Scientist: The target is a transcription elongation factor GreA/GreB C-terminal domain-containing protein from Burkholderiales.

Target sequence: MNKQASLDRVFSELDHARLFKLSDAHVAPDGSLPPLFDLLDEGGVIPPRQIPPDVVTMHSRVLVTDEQGEQREITLCYPHEADLAAGKYSVLSPIGTALLGMRARSSTQYRTPNGKTVLLRIDAIRFQPEAWGNYLL

Starting antibody Fv, numbered sequentially along each chain: VH: EVQLVQSGAEVKKPGSSVKVSCKASGGNLRYHDTSWVRQAPGQGLEWMGGIFLILDSINYAQKFQGRVTITADESTSTAYMELSSLRSEDTAVYYCARFDFDPPLGFIWGQGTLVTVSS VL: NFMLTQPHSVSESPGKTVTISCTRSSGSIEDNAVYWYQQRPGSAPTTVIYRDDKRPSGVPDRFSGSIDSSSNSASLTISGLKTEDEADYYCQSNEGLPPILVFGGGTKLTVL

This is the structural model for those sequences.
């Protein structure tokens, strides 16, 4: 009956507010909200200027390694910015939802469309807007 | 501790170009970005542009667009700034500054390179 | 682009407190980090405040930074002034991605 630590994920106030609105805009026909909504509701929220540099935020560029040892860089983005060839993944995608609010040097997982569970290790955050002094992005 | 070491002072004629280097040394260097800032005698700090390697991007201040070229050689941890069509107003100390975002401590500054443009 | 406006000079006696302002002309001061640099004559600048209010290692705690959203400004406060604090002080902020950096005009601090 052990739940993950109460601050499993951390969000900037700006990301939290924007992504809450995004979740409302993506309500399924049956009235259900995207999985991201529950994660936003459960995580810690802090001002952008106080967010630690090892937290995955929107527009962060993240280095990840899968179970096969394949390493790649993923940029979190809003759905309209998605470009898989450029490594830009929507935060609403399974992998984007799995990464948001997580810390560098931790692990996460997501399900593929065919139901396979994929484990990812977050090796590093190559770029975080807040660490670079951009609190709006 | 990371240190930024710049190339030596230069004297140039109007109309020529100058290329200043900035080499990072010391510490366990990771991927870093470099900005170039100049200071004319008795004047303040003026940003010229920067190369942001993590973003695969280069950005220039509008005032210098077309005259400045910023490059980097990751294998030698060296950034370069070249300013063309030099004028006497370009006489200044040219600084490189590196933003170290792991941890994000703000800029670490090079020692400066005096470029004097005179006929 | 935006501008950062600082007073040209300030002066104060040893042991006293001085505050140097930095006012942003457009956009909100709280939307991007503010940095403060100290420059002594003949030397390169050094960072005394990063990300609004944080001090690098080695910078005395009598240096503090703050943001005032209502006046759209940042401030550097130096308490317990010492003669060694006499220098030029610059604020800096940015906008966009990749960033464009903007420096304030600088403030000459004289300790009398």
């Amino acid at each position: 009956m052990n739940k993950q630590a109460s601050l499993d994920r951390v969000f900037s106030e700006l990301d939290h507010a924007r992504l809450f609105k995004l979740s409302d805009a993506h309500v399924a026909p049956d009235g259900s909200l995207p999985p991201l909504f529950d994660l936003l509701d459960e995580g810690g929220v802090i001002p952008p200027r106080q967010i630690p540099p090892d937290v995955v935020t929107m527009h962060s560029r993240v280095l990840v390694t899968d179970e096969q040892g394949e390493q790649r860089e993923i940029t979190l983005c809003y759905p309209h910015e998605a470009d898989l060839a450029a490594g830009k993944y929507s935060v609403l995608s399974p992998i984007g939802t799995a990464l948001l609010g997580m810390r560098a040097r931790s692990s996460t997982q997501y399900r593929t469309p065919n139901g396979k569970t994929v484990l990812l290790r977050i090796d590093a955050i190559r770029f975080q807007p807040e660490a670079w002094g951009n609190y709006l992005l | 501790e990371v240190q930024l070491v710049q190339s030596g002072a230069e004297v140039k004629k109007p109309g020529s170009s100058v290329k200043v280097s900035c080499k990072a040394s010391g510490g366990n260097l990771r991927y870093h970005d470099t900005s170039w800032v100049r200071q004319a005698p008795g004047q303040g700090l003026e940003w010229m542009g920067g190369i942001f390697l993590i973003l695969d991007s280069i950005n220039y201040a509008q005032k210098f667009q077309g005259r400045v070229t910023i490059t980097a050689d990751e294998s030698t941890s060296t950034a370069y700034m070249e300013l063309s069509s030099l004028r006497s107003e370009d006489t200044a100390v040219y600084y490189c500054a590196r933003f170290d975002f792991d941890p994000p401590l703000g800029f670490i500054w090079g020692q400066g390179t005096l470029v004097t443009v005179s006929s | 682009n935006f501008m950062l406006t600082q007073p040209h000079s300030v002066s104060e006696s040893p042991g006293k407190t001085v505050t140097i302002s930095c006012t942003r002309s457009s956009g909100s001061i709280e939307d991007n980090a503010v940095y403060w640099y100290q420059q002594r004559p003949g030397s390169a600048p050094t960072t005394v405040i990063y990300r609004d209010d944080k001090r690098p290692s080695g910078v005395p705690d009598r240096f503090s930074g703050s943001i005032d959203s209502s006046s759209n400004s940042a401030s550097l406060t130096i308490s317990g002034l010492k003669t060694e604090d006499e220098a030029d002080y610059y604020c800096q902020s940015n906008e966009g991605l990749p960033p464009i950096l903007v420096f304030g005009g600088g403030t000459k601090l004289t300790v009398l």

Colleague: Every structure and binding outcome here comes from computation, with no experimental measurement behind it.

Scientist: What happens with light Asn32 to Val, in CDR-L1?

Colleague: It is predicted to diminish binding relative to the starting design, our baseline. Light Asn32 only brushes target Gly133, Asn134 and Tyr135, yet with valine there the antibody has no reliable placement on the target. The neighbours on either side, light Asp31 and Ala33, form backbone hydrogen bonds with the target, so the asparagine may help shape the loop that presents them.

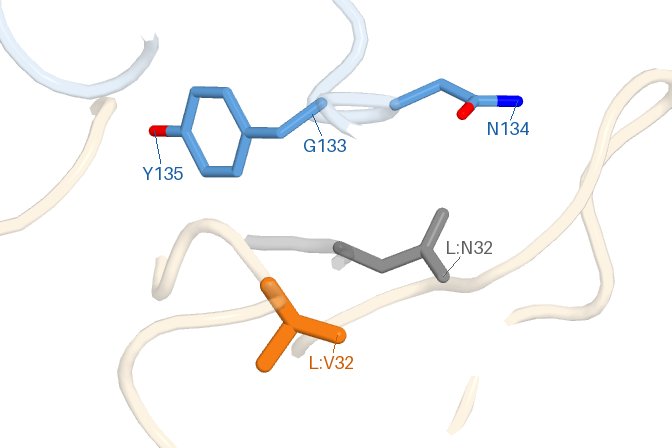
Light Asn32 to Val, with the old side chain gray, the new one orange, and target Gly133, Asn134 and Tyr135 blue. The close-ups each come from a single predicted structure, whose polar contacts are dashed; the text goes by what most predictions agree on, which may be fewer bonds.

Scientist: And light Asn32 to Gly?

Colleague: Predicted affinity decreases here too, and the binding geometry is uncertain. Valine is branched and restricts the backbone, whereas glycine frees it, so excess bulk cannot account for both results. Both remove the asparagine amide, which may support the local conformation. The baseline keeps light Asn32.

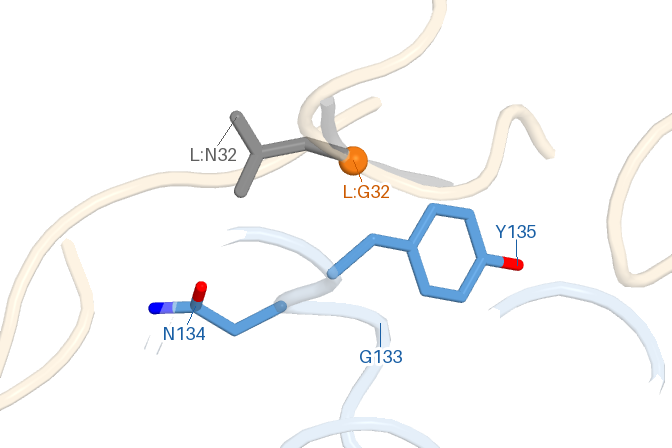
Light Asn32 to Gly, overlaid on the baseline pose beside target Gly133, Asn134 and Tyr135.

Scientist: How does light Ala33 to Tyr fare, one position along?

Colleague: That mutant is inferior by the score. Light Ala33 makes a backbone-to-backbone hydrogen bond with target Gly133 and nestles against that glycine and target Tyr135. With tyrosine, no dependable arrangement emerges. Where two backbones approach so closely, there is probably little room for an aromatic ring.

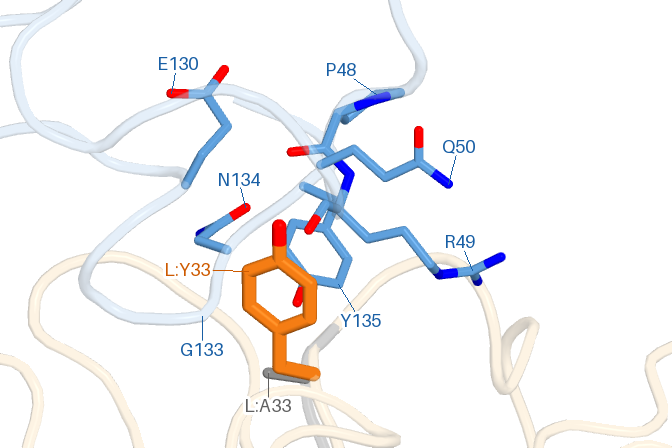
Light Ala33 to Tyr, overlaid on the baseline pose near target Arg49, Glu130, Gly133 and Tyr135.

Scientist: What about light Ala33 to Met?

Colleague: The modelled interface deteriorates. The alanine's close fit against target Gly133 and Tyr135 gives way to a complex too uncertain to assign contacts. Methionine can bend in ways a ring cannot, but that flexibility apparently does not make up for its extra length.

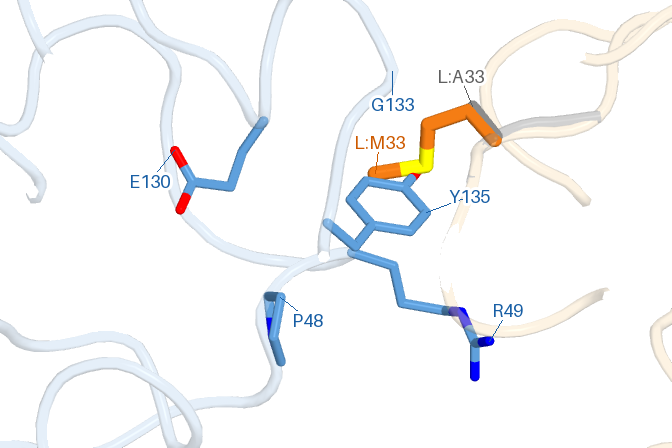
Light Ala33 to Met, superimposed on the baseline pose near target Arg49, Glu130, Gly133 and Tyr135.

Scientist: And light Ala33 to His?

Colleague: Histidine is predicted to destabilize the complex. Its ring can donate and accept hydrogen bonds, and target Arg49 and Glu130 lie nearby, but there is no trustworthy pose in which it uses them. Crowding near target Gly133 remains a reasonable inference.

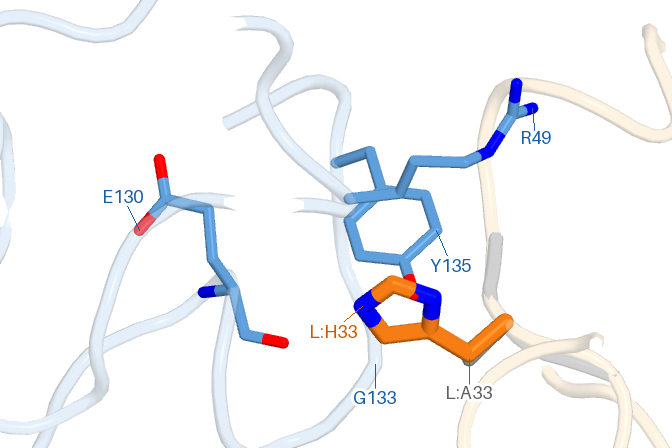
Light Ala33 to His, placed on the baseline pose with target Arg49, Glu130, Gly133 and Tyr135.

Scientist: In CDR-L2, what does light Asp52 to Ile do?

Colleague: Predicted affinity decreases. Light Asp52 forms a salt bridge with target Arg49 and a hydrogen bond with target Tyr135. A hydrocarbon side chain can supply neither, and the mutant's position on the target is unresolved. Losing those polar partnerships is the likely cost, and the aspartate stays.

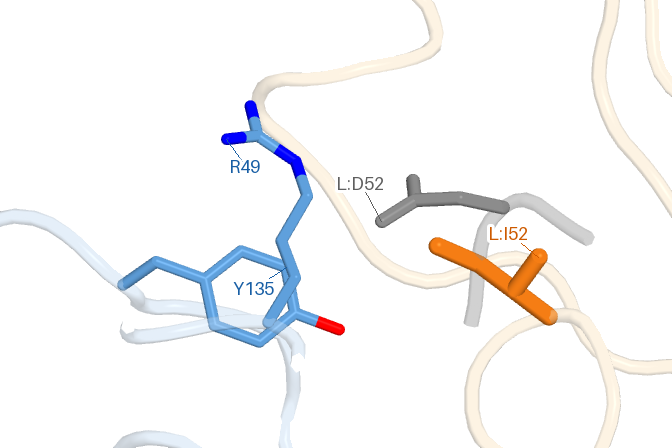
Light Asp52 to Ile, shown with target Arg49 and Tyr135.

Scientist: Back in CDR-L1, how about light Ala33 to Leu?

Colleague: Leucine is predicted to diminish binding. It keeps the nonpolar character of alanine, but the contacts with target Gly133 and Tyr135 can no longer be modelled with confidence. Since polar and nonpolar replacements both fall short, size looks more important here than polarity.

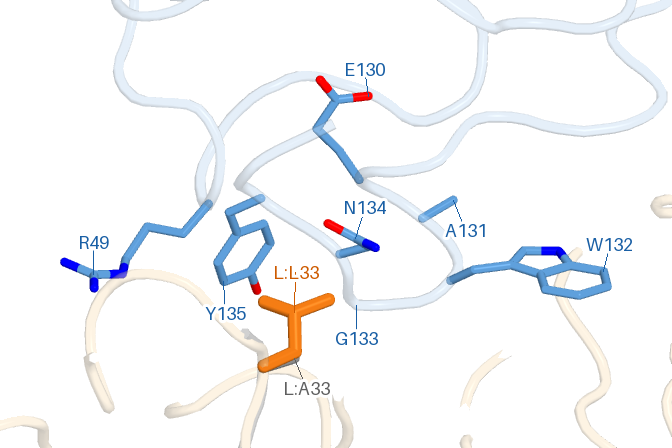
Light Ala33 to Leu, overlaid on the baseline pose near target Arg49 and the stretch from Glu130 to Tyr135.

Scientist: What comes of heavy Asp33 to Arg, in CDR-H1?

Colleague: Predicted affinity is essentially unchanged. The aspartate rests against target Trp132, and so does the arginine, which suggests that this contact does not require a particular charge. Nearby, heavy Phe52 gains contact with target Phe127, while heavy Ile54 loses target Phe127 and Trp132, and heavy Leu55 loses target Trp132. The reshuffling brings no net advantage, so the baseline retains heavy Asp33.

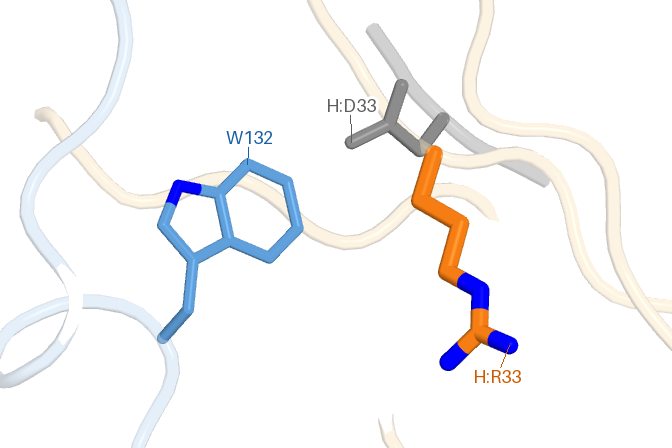
Heavy Asp33 to Arg, shown beside target Trp132.

Scientist: And on the other chain, light Ala33 to Arg?

Colleague: By the score, that one is inferior. Arginine could in principle pair with target Glu130, but it would also bring a long, positively charged side chain near target Arg49. No convincing arrangement replaces the alanine's fit at target Gly133, in keeping with the other large residues at this position.

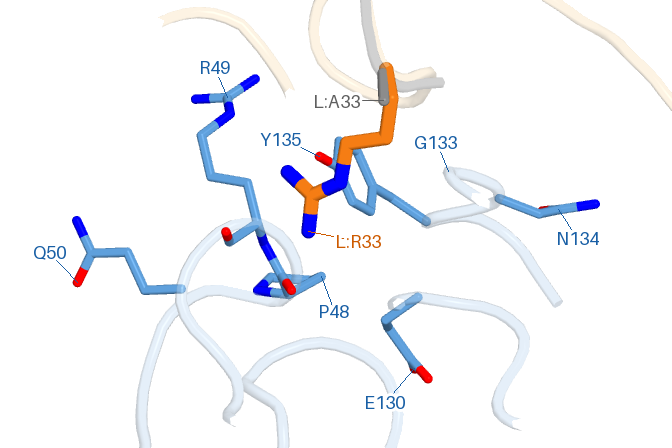
Light Ala33 to Arg, superimposed on the baseline pose near target Arg49, Glu130, Gly133 and Tyr135.

Scientist: What is the result of light Asp52 to Gln?

Colleague: The edit is predicted to destabilize the complex, and it leaves the pose in doubt. Glutamine can still form hydrogen bonds, but it is longer and neutral, so it cannot reproduce the salt bridge to target Arg49. Taken with the isoleucine mutant, this suggests that the site needs the aspartate's charge, its short reach, or both.

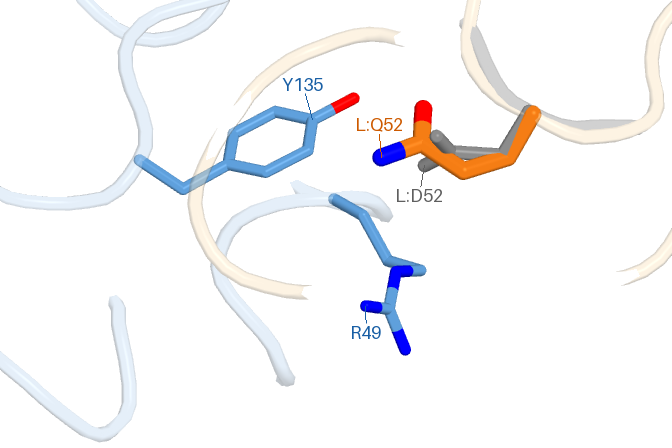
Light Asp52 to Gln, placed on the baseline pose with target Arg49 and Tyr135.

Scientist: How does heavy Arg30 to Trp, in CDR-H1, compare?

Colleague: The modelled interface deteriorates. Heavy Arg30 has no persistent contact with the target, yet the tryptophan mutant cannot be positioned reliably. The contacts do not explain this result, and the arginine stays.

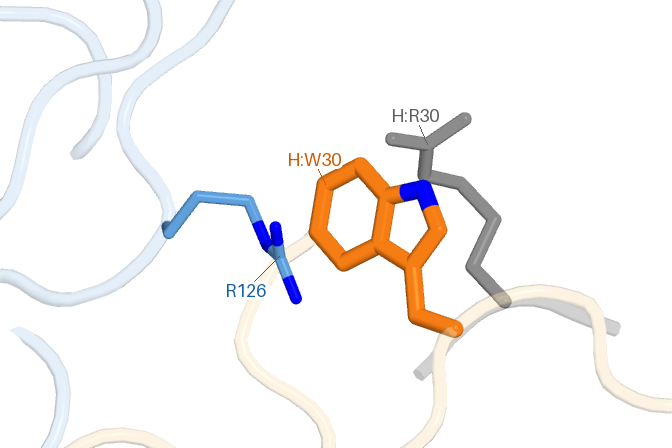
Heavy Arg30 to Trp, shown with target Arg126.

Scientist: What about heavy Phe52 to Ile, in CDR-H2?

Colleague: With that edit, predicted affinity decreases. Heavy Phe52 lies against target Trp132, whereas isoleucine yields no well-defined complex. Both side chains are hydrophobic, so the broad, flat ring may suit this aromatic part of the target better than a branched aliphatic group.

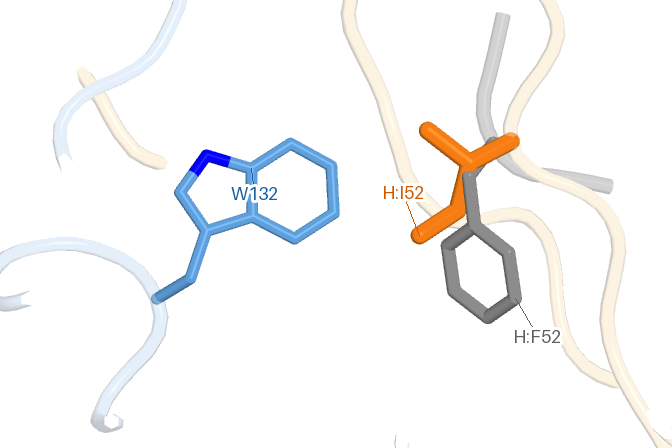
Heavy Phe52 to Ile, shown next to target Trp132.

Scientist: And light Asp31 to Ile, in CDR-L1?

Colleague: It is predicted to diminish binding, so the starting design remains the baseline. Light Asp31 hydrogen bonds with target Tyr135, backbone to backbone, and touches target Leu136. Isoleucine might seem a natural partner for leucine, but the mutant's placement is uncertain. Branching close to the backbone, or the lost charge, may unsettle the loop that makes that bond.

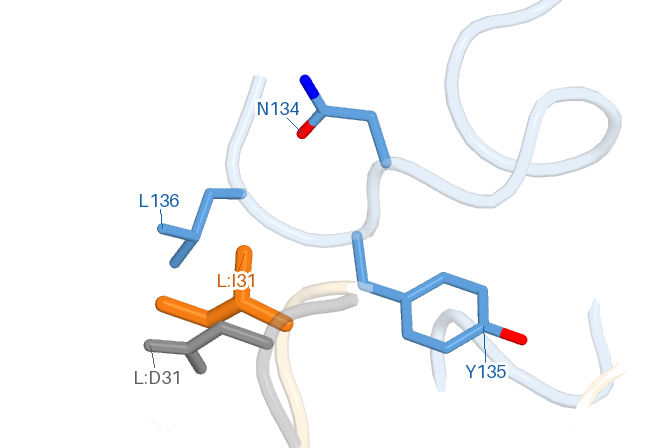
Light Asp31 to Ile, overlaid on the baseline pose with target Asn134, Tyr135 and Leu136.

Scientist: What does light Pro99 to Gly do, in CDR-L3?

Colleague: It is predicted to boost binding greatly, and this mutant becomes the baseline. The proline sits against target Trp132, while the glycine only grazes it and light Asn94 now makes contact with that tryptophan. Heavy Phe52 shifts from target Trp132 to Phe127. Heavy Ile54 gives up its contact with target Phe127 and its backbone hydrogen bond to target Arg61. Removing the rigid proline ring may let the loop settle around the tryptophan, improving the overall fit even as some contacts disappear.

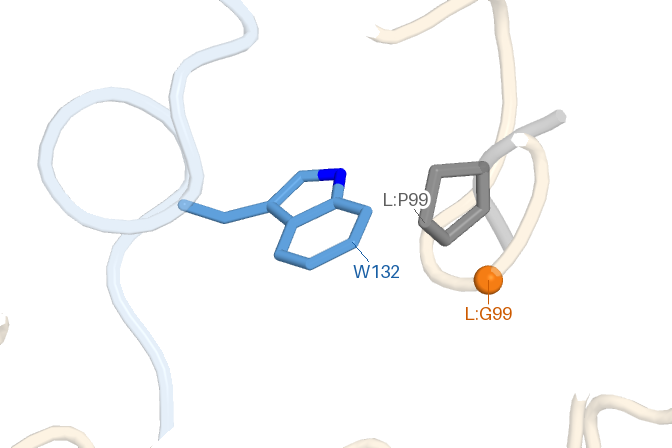
Light Pro99 to Gly, shown beside target Trp132.

Scientist: With light Gly99 in place, how does light Ala33 to Arg fare?

Colleague: It is far inferior to the new baseline by the score. The alanine still bonds to the backbone of target Gly133 and fits against target Tyr135, and arginine again leaves no credible pose. Whatever freedom glycine gives CDR-L3, it does not appear to make room here. Light Ala33 stays.

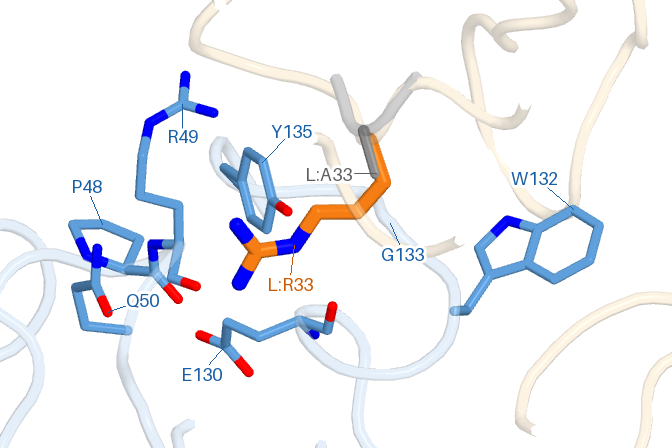
Light Ala33 to Arg, superimposed on the new baseline pose near target Arg49, Glu130, Trp132, Gly133 and Tyr135.

Scientist: What happens with heavy Gly106 to Tyr, in CDR-H3?

Colleague: The modelled interface improves, and the edit is carried forward. Neither glycine nor tyrosine holds a consistent contact with the target, so the effect seems indirect. Heavy Phe101 gains contact with target Gln128, heavy Leu105 takes over from heavy Pro104 against target Pro53, and heavy Ile54 loses contact with target Arg126. Replacing a flexible glycine may favor a loop shape that presents its neighbours better.

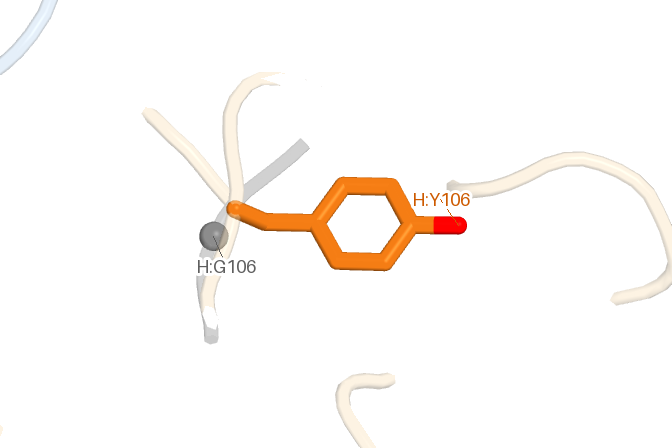
Heavy Gly106 to Tyr, with no target residue close enough to be drawn.

Scientist: Which design ranks highest overall?

Colleague: The one combining light Pro99 to Gly with heavy Gly106 to Tyr. It is far superior to the start by the score, and its interface is predicted with confidence.

Its sequence: VH: EVQLVQSGAEVKKPGSSVKVSCKASGGNLRYHDTSWVRQAPGQGLEWMGGIFLILDSINYAQKFQGRVTITADESTSTAYMELSSLRSEDTAVYYCARFDFDPPLYFIWGQGTLVTVSS VL: NFMLTQPHSVSESPGKTVTISCTRSSGSIEDNAVYWYQQRPGSAPTTVIYRDDKRPSGVPDRFSGSIDSSSNSASLTISGLKTEDEADYYCQSNEGLPGILVFGGGTKLTVL

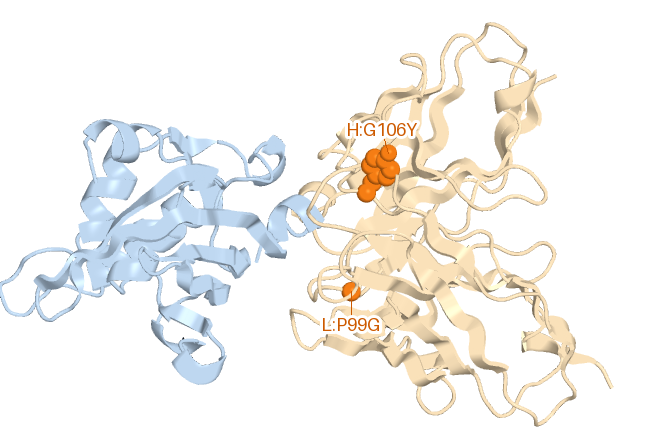
The whole final complex, with the target pale blue, the binder pale orange, and the side chains that differ from the start as orange spheres.

Scientist: So what does this target want from a binder?

Colleague: The predictions favor aromatic and hydrophobic side chains around target Phe127 and Trp132. Heavy Phe101 spans both, heavy Phe99 meets the tryptophan, and heavy Phe52, heavy Leu55 and light Pro98 cover the phenylalanine. Polar groups complete that site: heavy Asp33 hydrogen bonds to target Trp132, while light Tyr35 and Asn94 bond to its backbone.

They also favor a close backbone approach to target Gly133 and Tyr135, with a small alanine at light 33 and with light Asp31 and Asn32 preserved. A short, acidic side chain at light 52 pairs with target Arg49, and light Arg51 bonds to the backbone of target Pro48, Ile51 and Glu130. Glycine at light 99 and tyrosine at heavy 106 are preferred, probably for how they position other residues.

The changes to avoid, by these predictions, are enlarging light Ala33, neutralizing light Asp52, putting isoleucine at light 31 or heavy 52, putting valine or glycine at light 32, and putting tryptophan at heavy 30.